# A Minibinder Against an HTH hxlR-Type Domain-Containing Protein

The target is an HTH hxlR-type domain-containing protein from Pseudomonadota.

Target sequence: MPCAADRLLRKLWGQWKTHVIYVLGEQQACRFGVLRRRIAGISPKVLTTRLRELEADGLVWREQENSIPPKVTYGLTKAGRAVHAVLKDIEQIDL

Starting minibinder: NNPPSLSSESELISVIIYVAVAAPVIIYLYKRLLKTKDPEEKKRILKKIIMLIELIKKKIEEAQ

Predicted starting complex, target first:
């Protein structure tokens, strides 16, 4: 049975996953288009896959607005905010 | 009786997440410290390691 720490390490090893967590932590919540523009070089297909993985891992929530056209917003869960906090602290150290 | 010291399962999970991300960074810095010959760079790397250890300690203390 995998422990929470082991699952977290696997969640953090994706190159683009940490970028997504970082943007969502700084922006509170944002739409797919905003994420794509803020993460230079990411394709829409890759971003979609990473967001689905983060949602499945419990780090990101997803909400669809009943607007025309429909709009999807992403944000961090409590666990996602915990990951963001450590990433931000590590950035301050300037590795 | 209540479980020892940690305030909730959620806070324990948060500490585990913090340590799980920070510990590999400390190991990476330690390996760099051993390879570095420049005394000024050694000081900078050591400072970073100390700062990470202090952050981990603070996170654990906040959870108690």

Every structure and every outcome described here is computed; none comes from a binding assay.

## The middle of helix 1

The first mutant carries two swaps in the binder's helix 1, P24Y and Y28E. The starting design has no settled pose on the target, so the contacts of the old residues cannot be described. Swapping in P24Y and Y28E is predicted to leave the binder a stronger binder of the target, and the pair is carried forward as the new parent sequence. In the model, Y24 lies against the target's L9 and L12, while E28 only grazes its L8. A likely reason is that tyrosine offers a broad aromatic face to these leucines, whereas proline fits poorly inside a helix. The two swaps are not separated, however.

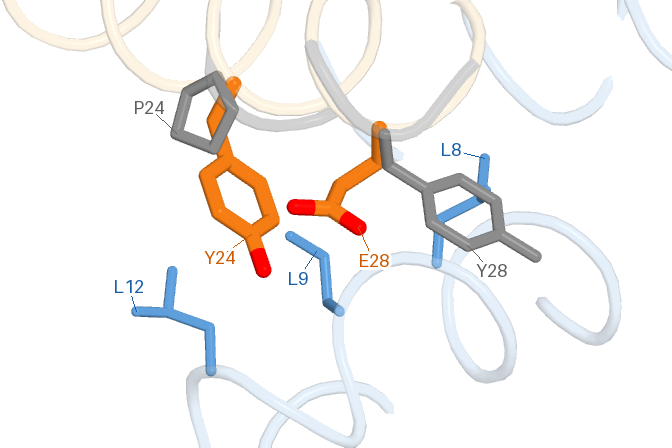
Close-up of P24Y and Y28E near target residues L8, L9 and L12, with the old side chains gray, the new ones orange, the target's residues blue, and the old binder laid onto the new pose. Each close-up shows one of several predicted models, with close polar atoms joined by dashes; the text follows the consensus of the predictions, so the two can differ.

The next mutant combines A22L and E28L, both in helix 1. In the parent sequence, A22 makes slight contact with the target's V86, and E28 with its L8. Against the parent sequence, A22L with E28L is predicted to leave the binder a poorer binder, so neither swap is kept. The model no longer settles on one placement, which leaves no new contacts to describe. Leucine is much bulkier than alanine and may crowd the surface near V86, but the pair does not show which swap does the harm.

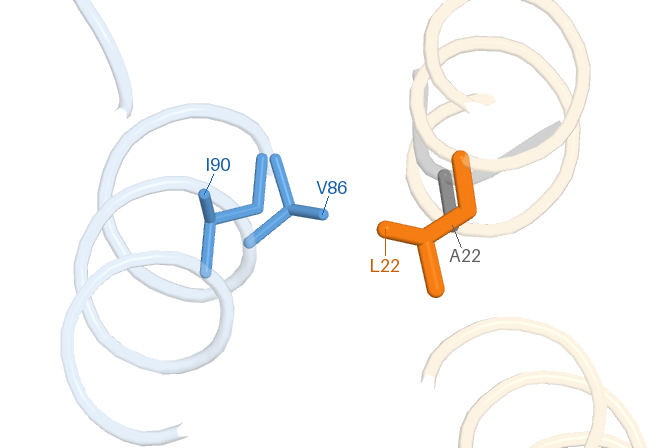
Close-up of A22L near target residues V86 and I90.

## The two binder helices together

L29F and L52E come next, one in each binder helix. L29 touches the target's L8 lightly, and L52, in helix 2, rests against its I93. Against the target, the L29F and L52E mutant is predicted to perform much worse than the parent sequence, which therefore stands. No reliable interface remains in the model. Glutamate would put a charge where leucine met a greasy isoleucine, a plausible cost, although L29F may contribute too.

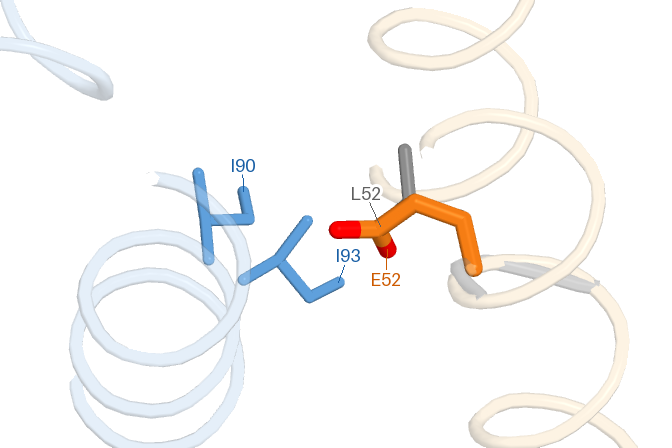
Close-up of L52E near target residues I90 and I93, with the mutant laid onto the earlier design's pose.

Y18W is tested alone. Y18 sits in helix 1, where its ring lies against A85, V86 and D89 of the target and it hydrogen-bonds to D89. In the predictions, Y18W weakens binding severely, and the parent sequence keeps its tyrosine. The tryptophan mutant has no dependable pose. Both side chains are aromatic, so aromaticity alone does not seem to be enough; the larger tryptophan may simply not fit the space that tyrosine fills.

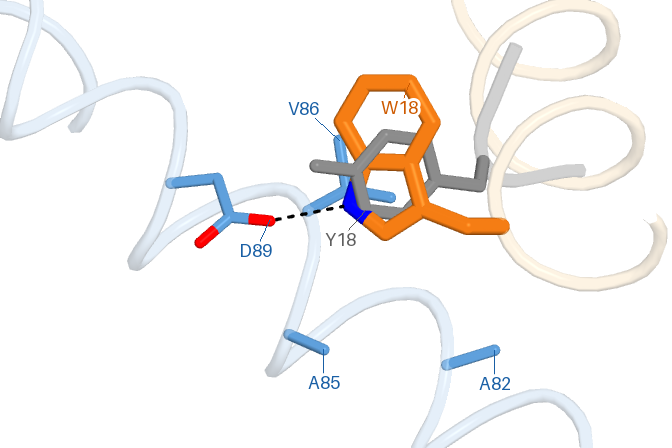
Close-up of Y18W near target residues A82, A85, V86 and D89.

Y24F, also a single swap, returns to the middle of helix 1. Y24 rests against the target's L9 and L12. Against the target, the Y24F mutant is predicted to perform better than the parent sequence, and F24 is carried forward. The phenylalanine meets the same two leucines. Losing a polar hydroxyl beside greasy residues might help, but the modelled contacts themselves do not explain the gain.

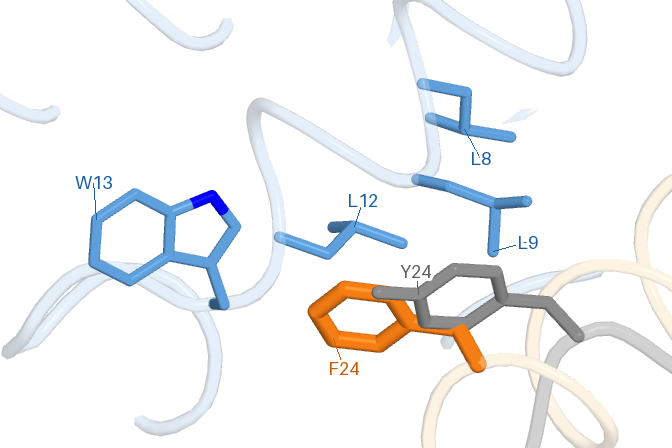
Close-up of Y24F near target residues L8, L9, L12 and W13.

The following mutant pairs Y18H in helix 1 with M51L in helix 2. Y18 packs against the target's A85 and V86 and hydrogen-bonds to D89, while M51 lies against I93. Swapping in Y18H and M51L is expected to leave a much weaker binder of the target, and both are dropped. The model finds no trustworthy placement. Histidine has a smaller ring than tyrosine and may cover A85 and V86 less well, but M51L changes at the same time, so the blame cannot be assigned.

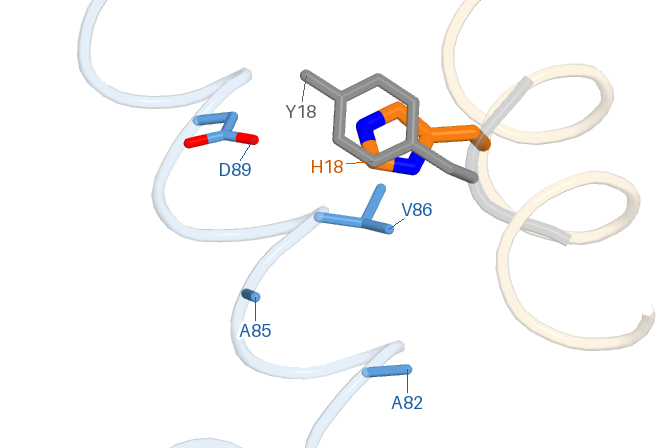
Close-up of Y18H near target residues A82, A85, V86 and D89.

Four swaps then arrive together: E11Q and Y18Q in helix 1, K48R and L55M in helix 2. E11 brushes the target's K78, and Y18 keeps its contacts with A85, V86 and D89. K48 rests against I93 and forms a salt bridge with D94, while L55 lies against D89 and I93. Against the parent sequence, this quadruple mutant is predicted to be a far poorer binder, and none of its swaps is retained. Its pose is too uncertain to read. Glutamine at position 18 lacks an aromatic ring, and glutamine at position 11 lacks a charge to set against K78. Either loss could matter, but the group hides the individual effects.

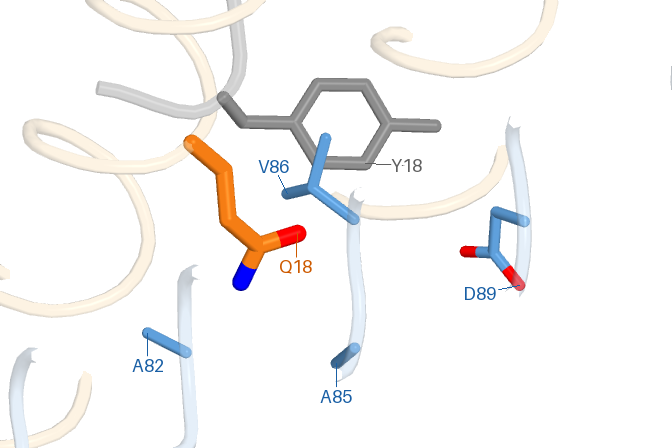
Close-up of Y18Q near target residues A82, A85, V86 and D89.

S14F and M51Q form the next pair. S14, in helix 1, has slight contact with the target's K78 and A82; M51, in helix 2, lies against I93. Against the target, the S14F and M51Q mutant is modelled as performing far worse than the parent sequence, which is left unchanged. Again the interface does not resolve. Phenylalanine is much larger than serine and may be too big for this close approach, while glutamine brings polarity to a greasy contact. The two effects cannot be told apart.

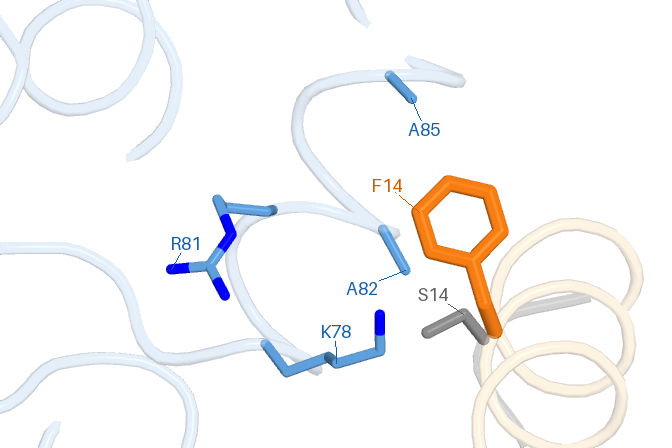
Close-up of S14F near target residues K78, R81, A82 and A85, with the mutant laid onto the earlier design's pose.

## Helix 1 from residue 11 to residue 32

E11D shortens an acidic side chain near the start of helix 1. In the parent sequence, E11 only skims the target's K78. E11D improves binding in the predictions, and D11 joins the parent sequence. The aspartate now forms a salt bridge with K78. Both residues carry a negative charge, so the shorter side chain probably places it better against the lysine.

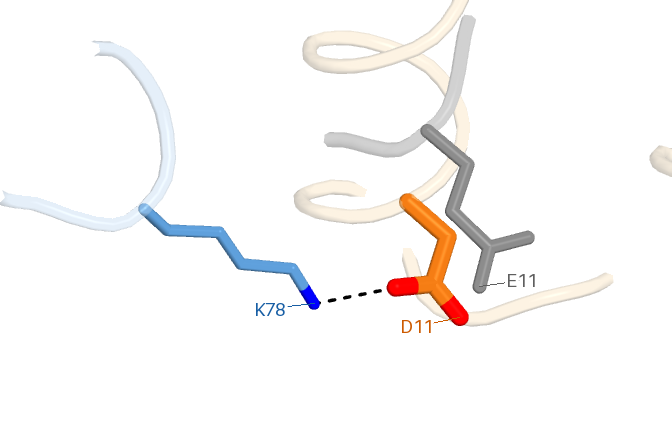
Close-up of E11D near target residue K78.

R32L replaces a charged residue towards the far end of helix 1. R32 sits close to the target's R7, where two positive charges would be expected to repel. Against the target, the R32L mutant is nevertheless predicted to perform much worse than the parent sequence, and R32 stays. L32 lies against the target's A4, E28 gains contact with L8, and L52 gains contact with I90. In exchange, V21 loses L9, F24 loses K11 and V25 loses L8. The binder appears to resettle at some cost to the middle of helix 1, though these contacts do not fully explain so large a drop.

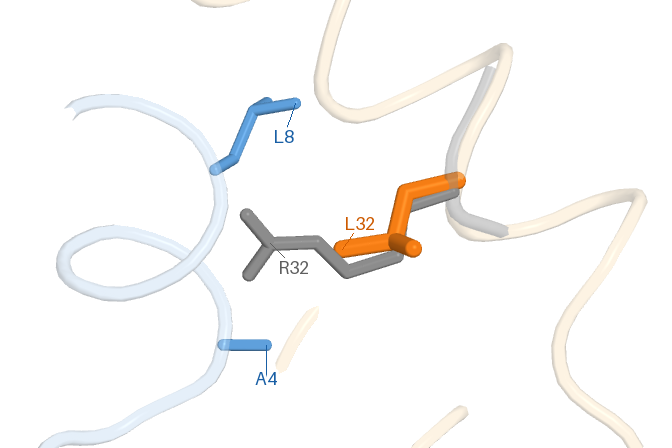
Close-up of R32L near target residues A4 and L8, with the old binder laid onto the new pose.

The next mutant joins Y18F in helix 1 to L55D in helix 2. Y18 lies against A85, V86 and D89 of the target and hydrogen-bonds to D89; L55 rests against D89 and I93. Swapping in Y18F and L55D is predicted to leave the binder a much weaker binder of the target, so the parent sequence remains. No firm pose emerges. Phenylalanine cannot make tyrosine's side-chain hydrogen bond, and a new aspartate near D89 would set two negative charges together. Either could contribute.

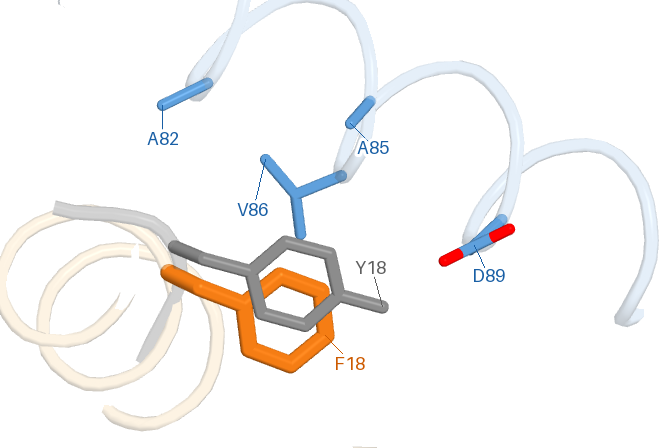
Close-up of Y18F near target residues A82, A85, V86 and D89, with the mutant laid onto the earlier design's pose.

F24Y restores the earlier tyrosine, this time beside D11. F24 packs against the target's L9, K11 and L12. Against the parent sequence, F24Y is predicted to leave a far poorer binder, and F24 is kept. Y24 still meets L9 and L12 but loses K11. Elsewhere, L52 gains I90, V25 loses L9, and R32 moves away from R7. The lost contacts fit the direction of the result, but seem too modest to account for its size.

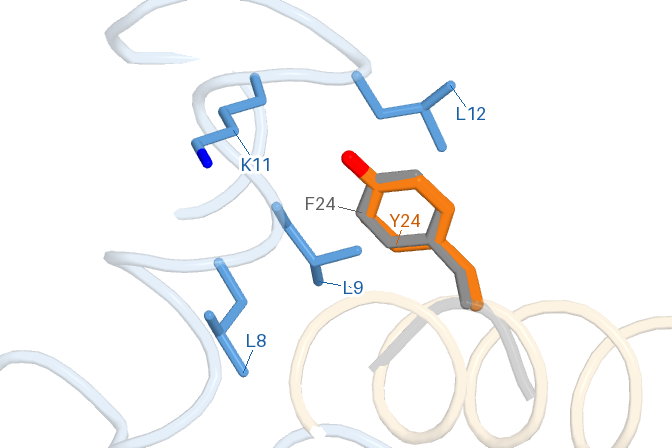
Close-up of F24Y near target residues L8, L9, K11 and L12.

## Both helices and the target's C-terminal loop

S14A and K48A both introduce alanine, one in each helix. S14 lightly touches the target's K78 and A82, while K48 lies against I93 and L95. Against the target, the S14A and K48A mutant is predicted to perform better than the parent sequence, and both swaps are carried forward. A14 keeps the same light contacts, and A48 makes only slight contact with I93, D94 and L95. V21 gains W13 and L52 gains I90, while V25 loses L8 and L55 loses I93. Smaller side chains may let the helices settle more comfortably, but the share of each swap is unknown.

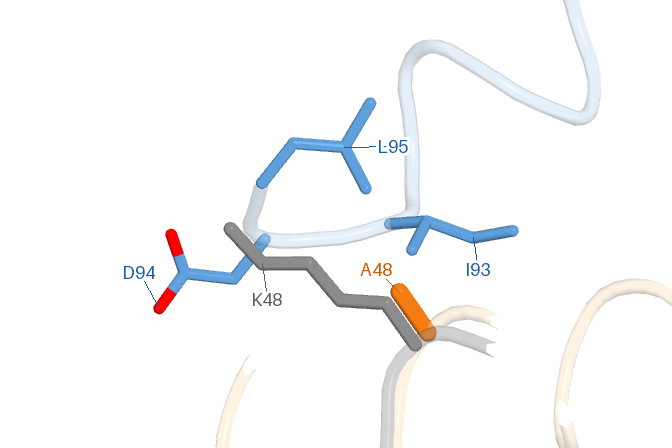
Close-up of K48A near target residues I93, D94 and L95.

Four swaps follow: V21L and F24Y in helix 1, E41H and L55K in helix 2. V21 packs against the target's W13 and V86, and F24 against L9, K11 and L12. E41 has no steady contact, and L55 rests against D89. Together, V21L, F24Y, E41H and L55K improve binding in the predictions, and all four enter the parent sequence. L21 now covers V83 and V86, and Y24 keeps L9 and L12. H41 lies against L95 and its side chain hydrogen-bonds to that residue's backbone, while K55 forms a salt bridge with D89. A14, V25 and L29 gain contact with K78, I90 and I93 respectively; E28 loses its salt bridge with K11, and L52 loses I93. The opposite charges of K55 and D89 offer one plausible reason, though no single swap can claim the gain.

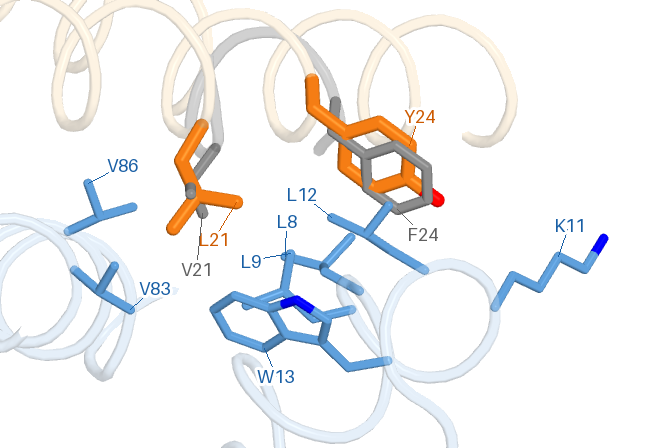
Close-up of V21L and F24Y near target residues L8, L9, K11, L12, W13, V83 and V86.

L21V and L52A trim one leucine in each helix. L21 packs against the target's V83 and V86, and L52 against its I90. Against the target, the L21V and L52A mutant is predicted to perform much worse than the parent sequence, which keeps both leucines. The model offers no settled interface. Less greasy surface facing these residues is a likely cost. Valine served at position 21 in earlier parent sequences, so it need not be harmful in every setting.

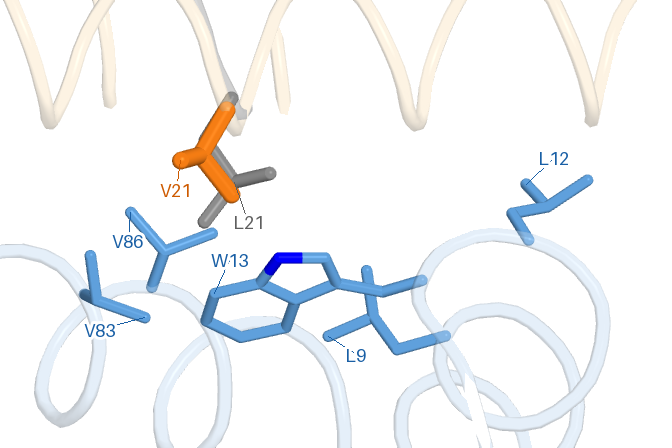
Close-up of L21V near target residues L9, L12, W13, V83 and V86.

L29S is a single swap in helix 1, where L29 lies against the target's L8 and I93. Swapping in L29S is predicted to leave the binder a weaker binder of the target, and L29 is retained. S29 only grazes L95. The side chains of Y24 and R32 gain hydrogen bonds to the backbones of L8 and L95, and I45 also reaches L95, while H41 loses its packing there. The new polar contacts apparently do not repay the loss of a greasy side chain between L8 and I93.

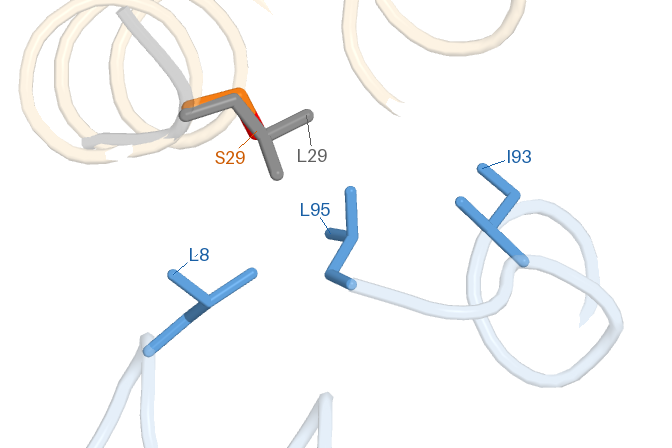
Close-up of L29S near target residues L8, I93 and L95.

D11F, I17L and L29F in helix 1 are combined with A48L in helix 2. D11 holds its salt bridge with the target's K78, I17 packs against A79 and A82, L29 against L8 and I93, and A48 against I93. Against the parent sequence, this mutant is predicted to be a far poorer binder, and all four swaps are discarded. Its placement is unreliable. D11F removes the charge that pairs with K78, and the larger residues at 29 and 48 may crowd their neighbours, but the individual effects stay hidden.

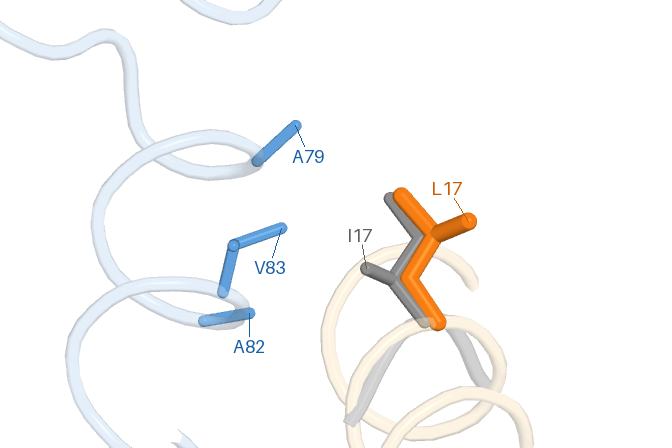
Close-up of I17L near target residues A79, A82 and V83, with the mutant laid onto the earlier design's pose.

## The complete interface

The best design overall is the parent sequence formed by V21L, F24Y, E41H and L55K on top of the earlier retained swaps. It is predicted to bind far better than the starting design, through a confidently modelled interface.

Final minibinder: NNPPSLSSESDLIAVIIYVALAAYVIIELYKRLLKTKDPEHKKRILKAIIMLIEKIKKKIEEAQ

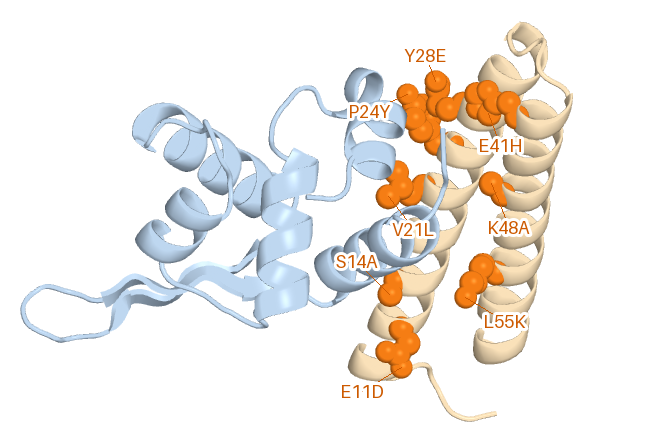
The whole final complex, with the target pale blue, the binder pale orange, and the side chains that differ from the start shown as orange spheres.

## What this target wants from a binder

The predictions favor a helix 1 that presents greasy and aromatic side chains, with a few well-placed charges. Y18 is the most consistent position: tryptophan alone is predicted to be very costly, and histidine, glutamine and phenylalanine all appear in mutants that fare badly, though alongside other swaps. Leucine at position 29 is favored over serine, and L21 suits V83 and V86, although valine also serves in earlier backgrounds. Position 24 wants an aromatic residue against L9 and L12, but the choice between tyrosine and phenylalanine depends on the rest of the sequence.

Near K78, a short acid at position 11 is favored, with a small residue at position 14. R32 is worth keeping despite its nearness to R7. In helix 2, L52 provides a greasy contact with I90, alanine at position 48 appears acceptable beside I93, and R44 forms an untested salt bridge with D94. H41 and K55 suit L95 and D89 in the final model, but their separate value is unproven.

What the predictions advise against is replacing Y18, putting serine at 29 or leucine at 32. With less certainty, because the swaps came in groups, they also caution against acids at 52 or 55 and bulky residues at 14 or 48.